# Mutating a helical minibinder against an archaeal nucleotidyl transferase domain protein

## The starting design

The starting design is an 80-residue minibinder with three helices. Its target is a polymerase nucleotidyl transferase domain-containing protein from Archaea, possibly just one domain of it. All structures and changes in binding described here are computed, and none has been checked by measurement.

Target: MKPAKTLYPNQEEIHKRILSFIETQLVPEVSEAYLTGSVVRREFGRYVEEYHGHNGSDIDLVVMINKEYIPKAWKNLNTEKTWFDLYSGGKIEIEGIYHQLDLLVVKEGMESFAVQRMNDLGWIVEKVR

Starting binder: QSIDVDALSDDEVDRLGREVLDREHEAMLRALRAKGASKAELQKLQQEHQQQQQERASLSSEEKRERLYRVSKPLRGFLQ

Binder helix 1 lays Met28 against target Thr82, Trp83, Met110 and Phe113, while its Glu24 pairs with target Arg117. Helix 2 reaches target loop residues Glu80 and Lys81. Helix 3 runs along the same loop and also meets target Tyr51, His52, Asp58 and Leu104.

Each mutant is compared with the current lead, the best design up to that point.

## Tyr69→Lys and Val71→Phe

On helix 3, Tyr69 rests against target Tyr51 and His52, and Val71 against target Thr79 and Glu80. With lysine and phenylalanine in their places, the modelled interface deteriorates sharply, and the starting design stays. No reliable complex emerges, so the lost ring at 69 and crowding at 71 are only possible causes.

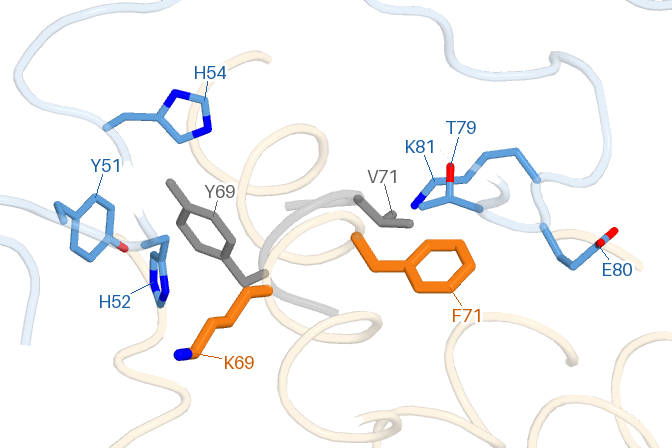
Val71→Phe and Tyr69→Lys, with old side chains gray, new ones orange, and target residues including Tyr51, His52, Thr79 and Glu80 blue. In every panel, a dashed line is a polar contact in that particular model; the text follows the consensus of the predictions, so the two can differ.

## Arg67→His and Tyr69→Arg

Binder Arg67 hydrogen-bonds to the backbone of target Asn78 and lies along target Thr79 and Glu80. It becomes histidine, while Tyr69, beside target Tyr51 and His52, becomes arginine. The modelled interaction gets much weaker, and both mutations are dropped. The mutant cannot be placed with confidence, though histidine may be too short to follow the loop as arginine does.

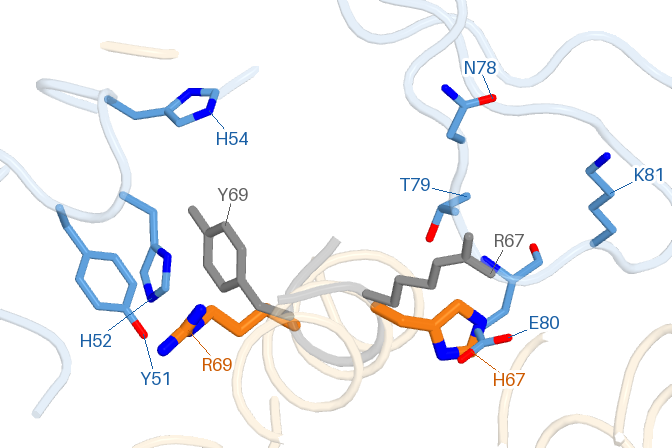
Arg67→His and Tyr69→Arg, laid onto the earlier design's pose, near target Tyr51, His52 and Asn78 to Lys81.

## Arg23→Tyr and Ala27→Lys

On helix 1, Arg23 sits near the similarly charged target Arg117, and Ala27 touches target Phe113 and Arg117. Tyrosine and lysine here make the modelled interface deteriorate badly, so neither is kept. The binding geometry is uncertain, but Lys27 would plausibly bring a positive charge right against target Arg117.

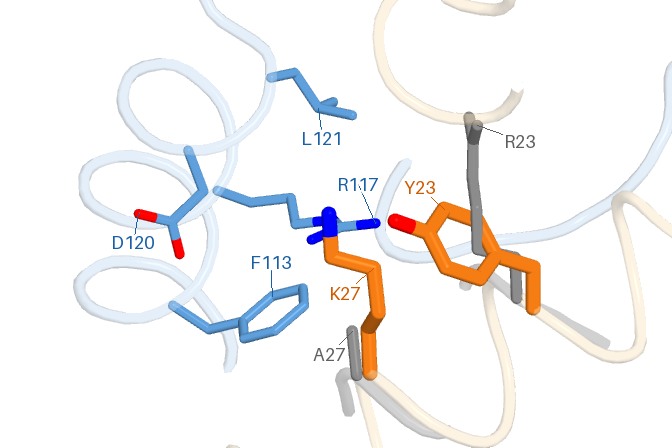
Ala27→Lys and Arg23→Tyr, superimposed on the earlier design's pose, with target Phe113, Arg117, Asp120 and Leu121.

## Asp4→Leu and Arg67→Phe

Binder Asp4, in the N-terminal loop, contacts target Met1 and Lys2 and bonds to the latter's backbone. Binder Arg67 holds target Asn78 to Glu80. When both become hydrophobic, the modelled interaction gets far weaker, and the current lead stands. There is no trustworthy pose to inspect, although the inability of either new side chain to hydrogen-bond may matter.

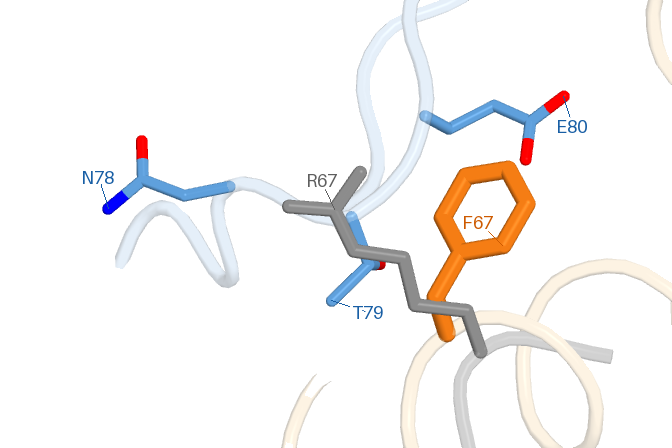
Arg67→Phe beside target Asn78, Thr79 and Glu80.

## Glu24→Gln and Tyr69→Gln

Binder Glu24 touches target Thr82, hydrogen-bonds to target Trp83 and forms a salt bridge with target Arg117. Glutamine replaces both it and Tyr69, the partner of target Tyr51 and His52. A large deterioration of the modelled interface follows, and the mutant is discarded. Without a dependable structure, the missing charge and the missing ring are both suspects.

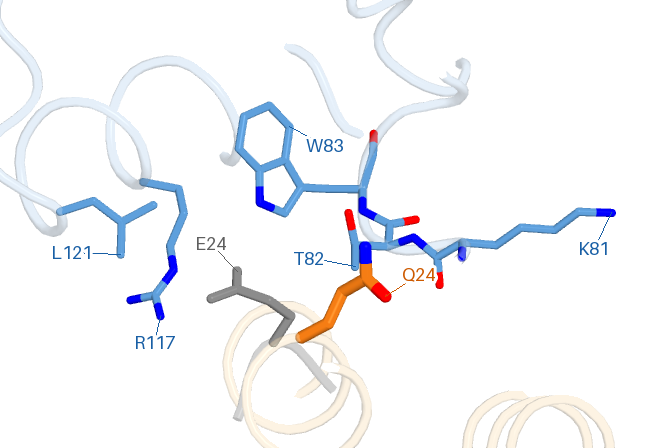
Glu24→Gln, placed on the earlier design's pose, near target Thr82, Trp83 and Arg117.

## Tyr69→Trp and Pro74→Tyr

Two helix 3 residues grow: Tyr69, against target Tyr51 and His52, and Pro74, against target Leu104. The modelled interface improves, and this mutant becomes the current lead.

Trp69 keeps the old partners, reaches target His54 and hydrogen-bonds to target Tyr51. Tyr74 spreads over target Phe84, Leu86, Leu104 and Trp123 and hydrogen-bonds to target Asp60. Tyrosine probably suits this site because its ring covers hydrophobic surface while its hydroxyl meets the acid. Either mutation, or both, could supply the gain.

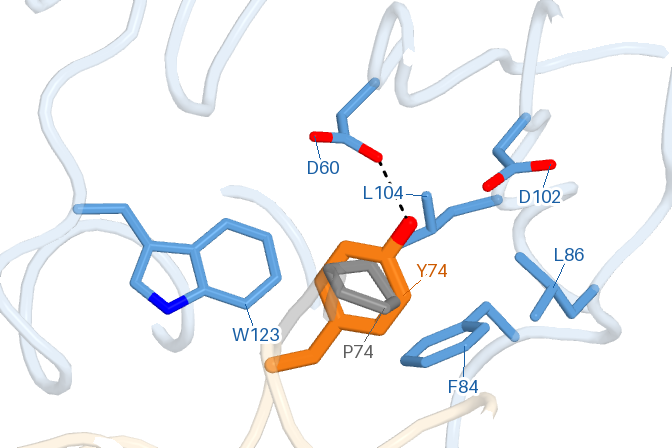
Pro74→Tyr among target Asp60, Phe84, Leu86, Leu104 and Trp123.

## Leu32→Met and Gln52→Asn

Leu32 on helix 1 touches target Met110, while Gln52 on helix 2 lies against target Lys81 and bonds to its backbone. With methionine and asparagine, the modelled interaction gets stronger, and both are carried forward.

Each keeps its partner, though Asn52 lacks the hydrogen bond in this model. Target Lys81 gains contact with binder Leu21 and a salt bridge with binder Glu55. The helices may settle better around that lysine, since the mutated residues' own contacts explain little.

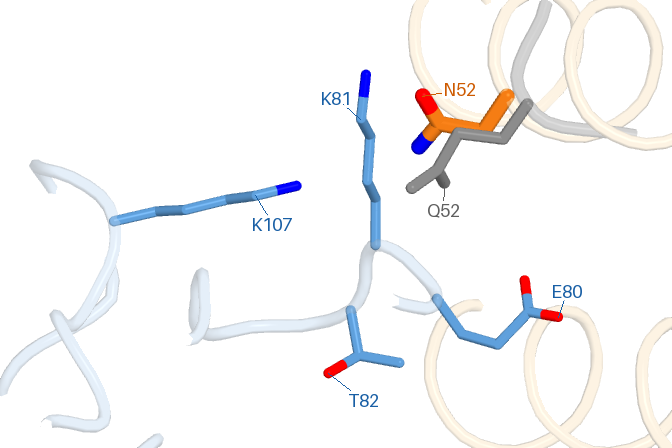
Gln52→Asn with target Glu80, Lys81, Thr82 and Lys107.

## Arg23→Asp and Leu68→Lys

This mutant reverses the charge of binder Arg23, near target Arg117, and puts a lysine in place of helix 3 Leu68, which grazes target Glu80. The modelled interface deteriorates greatly, leaving the current lead unchanged.

Neither potential salt bridge forms. Asp23 hardly reaches target Arg117, and Lys68 finds no lasting partner. Binder Leu21 and Glu24 also lose their packing against target Lys81 and Thr82, respectively, which suggests that helix 1 is less well seated.

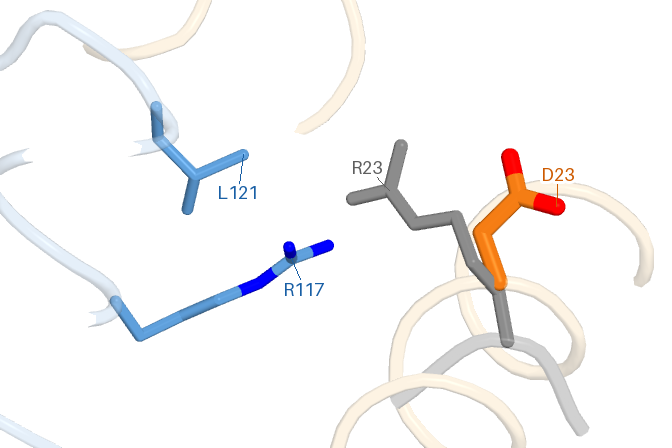
Arg23→Asp near target Arg117 and Leu121.

## Ala27→Leu and Arg76→Pro

Binder Ala27 faces target Phe113 and Arg117. Arg76, in the loop after helix 3, lies close to another positive residue, target Arg41. Substituting leucine and proline improves the modelled interface, and both join the current lead.

Leu27 offers the same partners a larger nonpolar surface, while Pro76 makes no persistent contact in this model. Fuller packing, relief of charge repulsion, or both could be responsible.

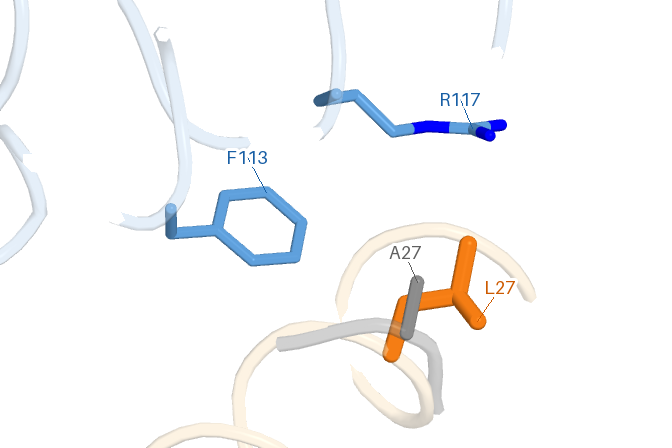
Ala27→Leu with target Phe113 and Arg117.

## Leu21→Asn and Met28→Thr

On helix 1, Leu21 leans on target Glu80 and Lys81, and Met28 spans target Thr82, Trp83, Met110 and Phe113. With smaller polar residues at both sites, the modelled interaction gets weaker, and the pair is set aside.

Asn21 hydrogen-bonds to target Glu80 and the Lys81 backbone, but Thr28 reaches only target Met110. The new bonds apparently do not make up for the lost packing.

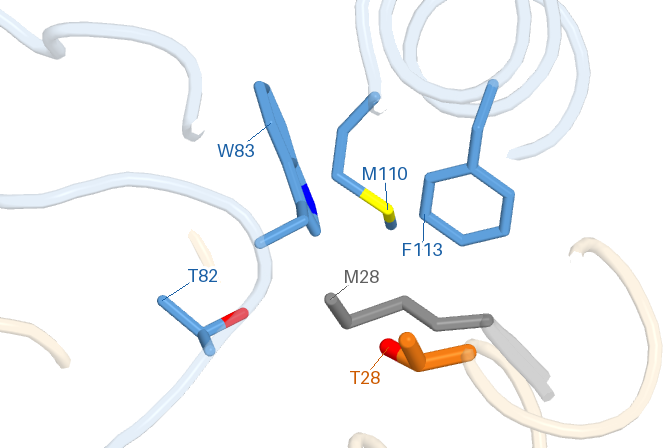
Met28→Thr facing target Thr82, Trp83, Met110 and Phe113.

## Glu48→Ala and Arg56→Leu

Helix 2 gives up two charged residues: Glu48, which only brushes target Lys107, and Arg56, which forms a salt bridge with target Glu80. The modelled interface deteriorates, so the current lead is retained.

Neither replacement engages the target consistently. The lost salt bridge is the likelier cause, though this pairing cannot isolate it.

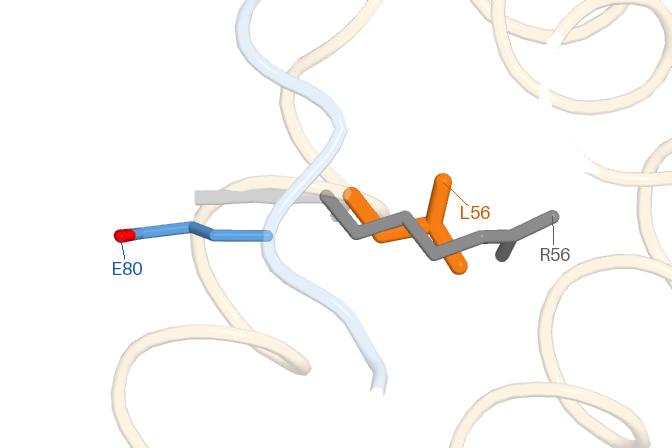
Arg56→Leu and target Glu80.

## Glu24→Asp and Phe78→Pro

Binder Glu24, which meets target Thr82, Trp83 and Arg117, is shortened by one carbon. Phe78, in the binder's C-terminal loop and without a stable partner in the current lead, becomes proline. The result is a weaker modelled interaction, and neither mutation is adopted.

Asp24 keeps target Thr82 and the Arg117 salt bridge but misses Trp83. Binder Asn52 and Arg67 lose hydrogen bonds that they make to the target loop in the current lead. A shorter acid may have to shift the binder to reach its partner, though the proline could also contribute.

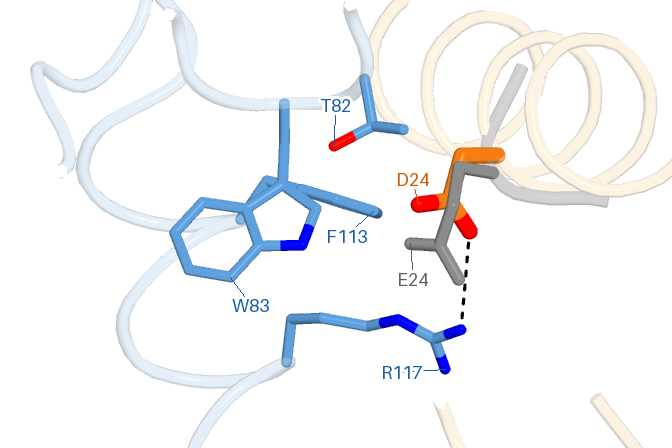
Glu24→Asp with target Thr82, Trp83, Phe113 and Arg117.

## Met28→Gln and Phe78→Leu

Glutamine replaces binder Met28 on the patch of target Thr82, Trp83, Met110 and Phe113, and leucine replaces the unengaged binder Phe78. The modelled interface deteriorates severely, and the mutant is dropped.

Gln28 retains only target Met110 and Phe113, while Leu78 just skims target Arg117. Glutamine is about as long as methionine, so the likely problem is a polar amide on a largely hydrophobic surface.

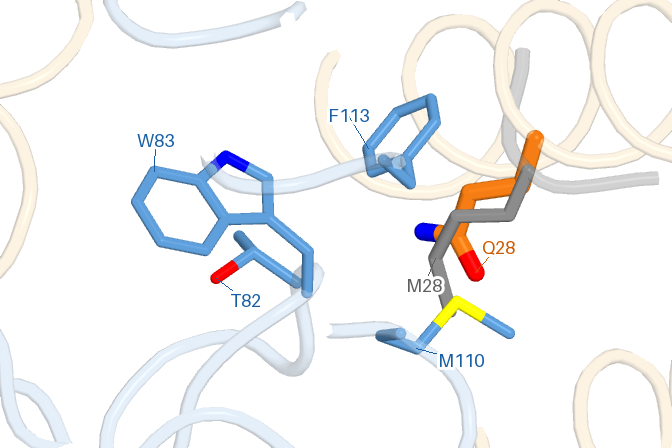
Met28→Gln beside target Thr82, Trp83, Met110 and Phe113.

## Glu24→Lys and Lys44→Glu

Charge is reversed at binder Glu24, the partner of target Thr82, Trp83 and Arg117, and at helix 2 Lys44, which has no regular target contact. The modelled interaction becomes much weaker, and the current lead stays.

Lys24 loses the bonds to target Trp83 and Arg117 and lies against target Lys81, Thr82 and Lys107. Glu44 stays unengaged, and binder Met28 slips off target Thr82 and Trp83. Trading a salt bridge for repulsion probably disturbs the neighbouring packing too.

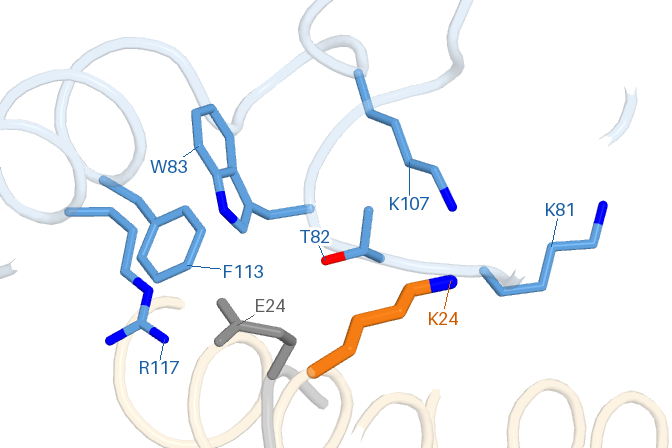
Glu24→Lys among target Lys81, Thr82, Trp83, Lys107 and Arg117.

## Met28→Tyr and Asn52→Ser

Binder Met28, on target Thr82, Trp83, Met110 and Phe113, becomes aromatic. Binder Asn52, which touches target Lys81 and bonds to its backbone in the current lead, shrinks to serine. The modelled interface deteriorates, and neither is kept.

Tyr28 contacts only target Met110 and Phe113, and Ser52 scarcely reaches target Lys81. A rigid ring may fit this patch less well than flexible methionine, and serine may be too short.

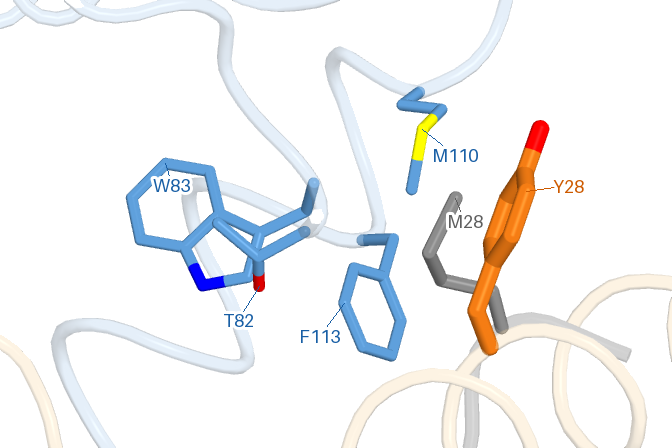
Met28→Tyr with target Thr82, Trp83, Met110 and Phe113.

## Asn52→Asp and Arg70→Leu

Binder Asn52, bonded to the backbone of target Lys81, becomes an acid. Helix 3 Arg70, lying on target Leu77 and Thr79, becomes leucine. The modelled interaction gets stronger, and this mutant takes over as the current lead.

Both residues keep their packing partners, although Asp52 loses the hydrogen bond. Its charge may suit the nearby lysine, while Leu70 supplies nonpolar contact without a charge. Binder Glu24 now hydrogen-bonds to target Thr82 instead of Trp83, so the Trp83 bond appears dispensable.

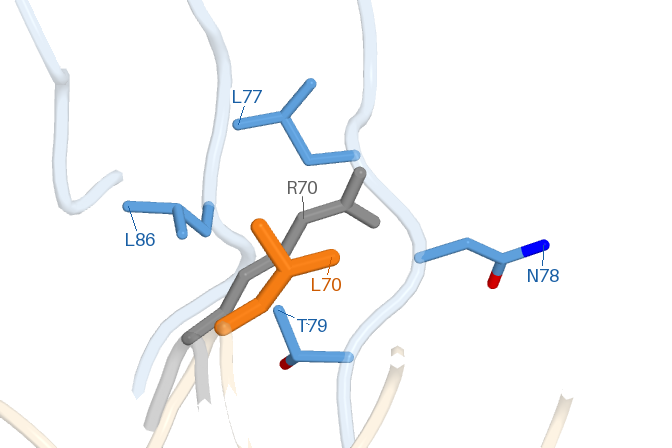
Arg70→Leu near target Leu77, Asn78, Thr79 and Leu86.

## The final design

This last lead is the best overall, with a confidently modelled interface and a predicted interaction far stronger than at the start. It carries Ala27→Leu, Leu32→Met, Gln52→Asp, Tyr69→Trp, Arg70→Leu, Pro74→Tyr and Arg76→Pro.

Final binder: QSIDVDALSDDEVDRLGREVLDREHELMLRAMRAKGASKAELQKLQQEHQQDQQERASLSSEEKRERLWLVSKYLPGFLQ

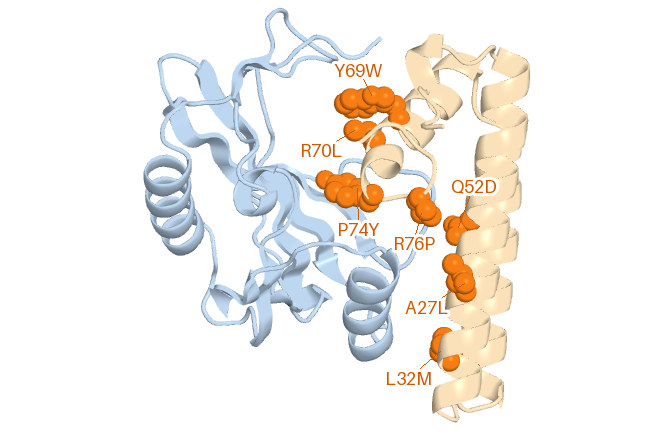
The whole final complex, with the target pale blue, the binder pale orange, and side chains that differ from the start as orange spheres.

## What this target wants from a binder

Because the mutations come in pairs, preferences at single positions are inferences. On helix 1, the predictions favor Leu27, Met28 and Met32 over the hydrophobic patch of target Trp83, Met110 and Phe113, with Glu24 reaching target Arg117. On helix 2, they favor Asp52 beside target Lys81 and Arg56 paired with target Glu80.

On helix 3, they favor large aromatic side chains that can also hydrogen-bond: Trp69 at target Tyr51 and His52, and Tyr74 on the hydrophobic strand surface beside target Asp60. Binder Arg67 and Leu70 hold the target loop from Leu77 to Glu80.

The predictions argue against polar or aromatic replacements for binder Met28, any shortening or change of charge at binder Glu24, and loss of the binder's ring at 69 or its arginines at 56 and 67. They also discourage adding positive charge at binder positions 24 and 27, which face target Arg117.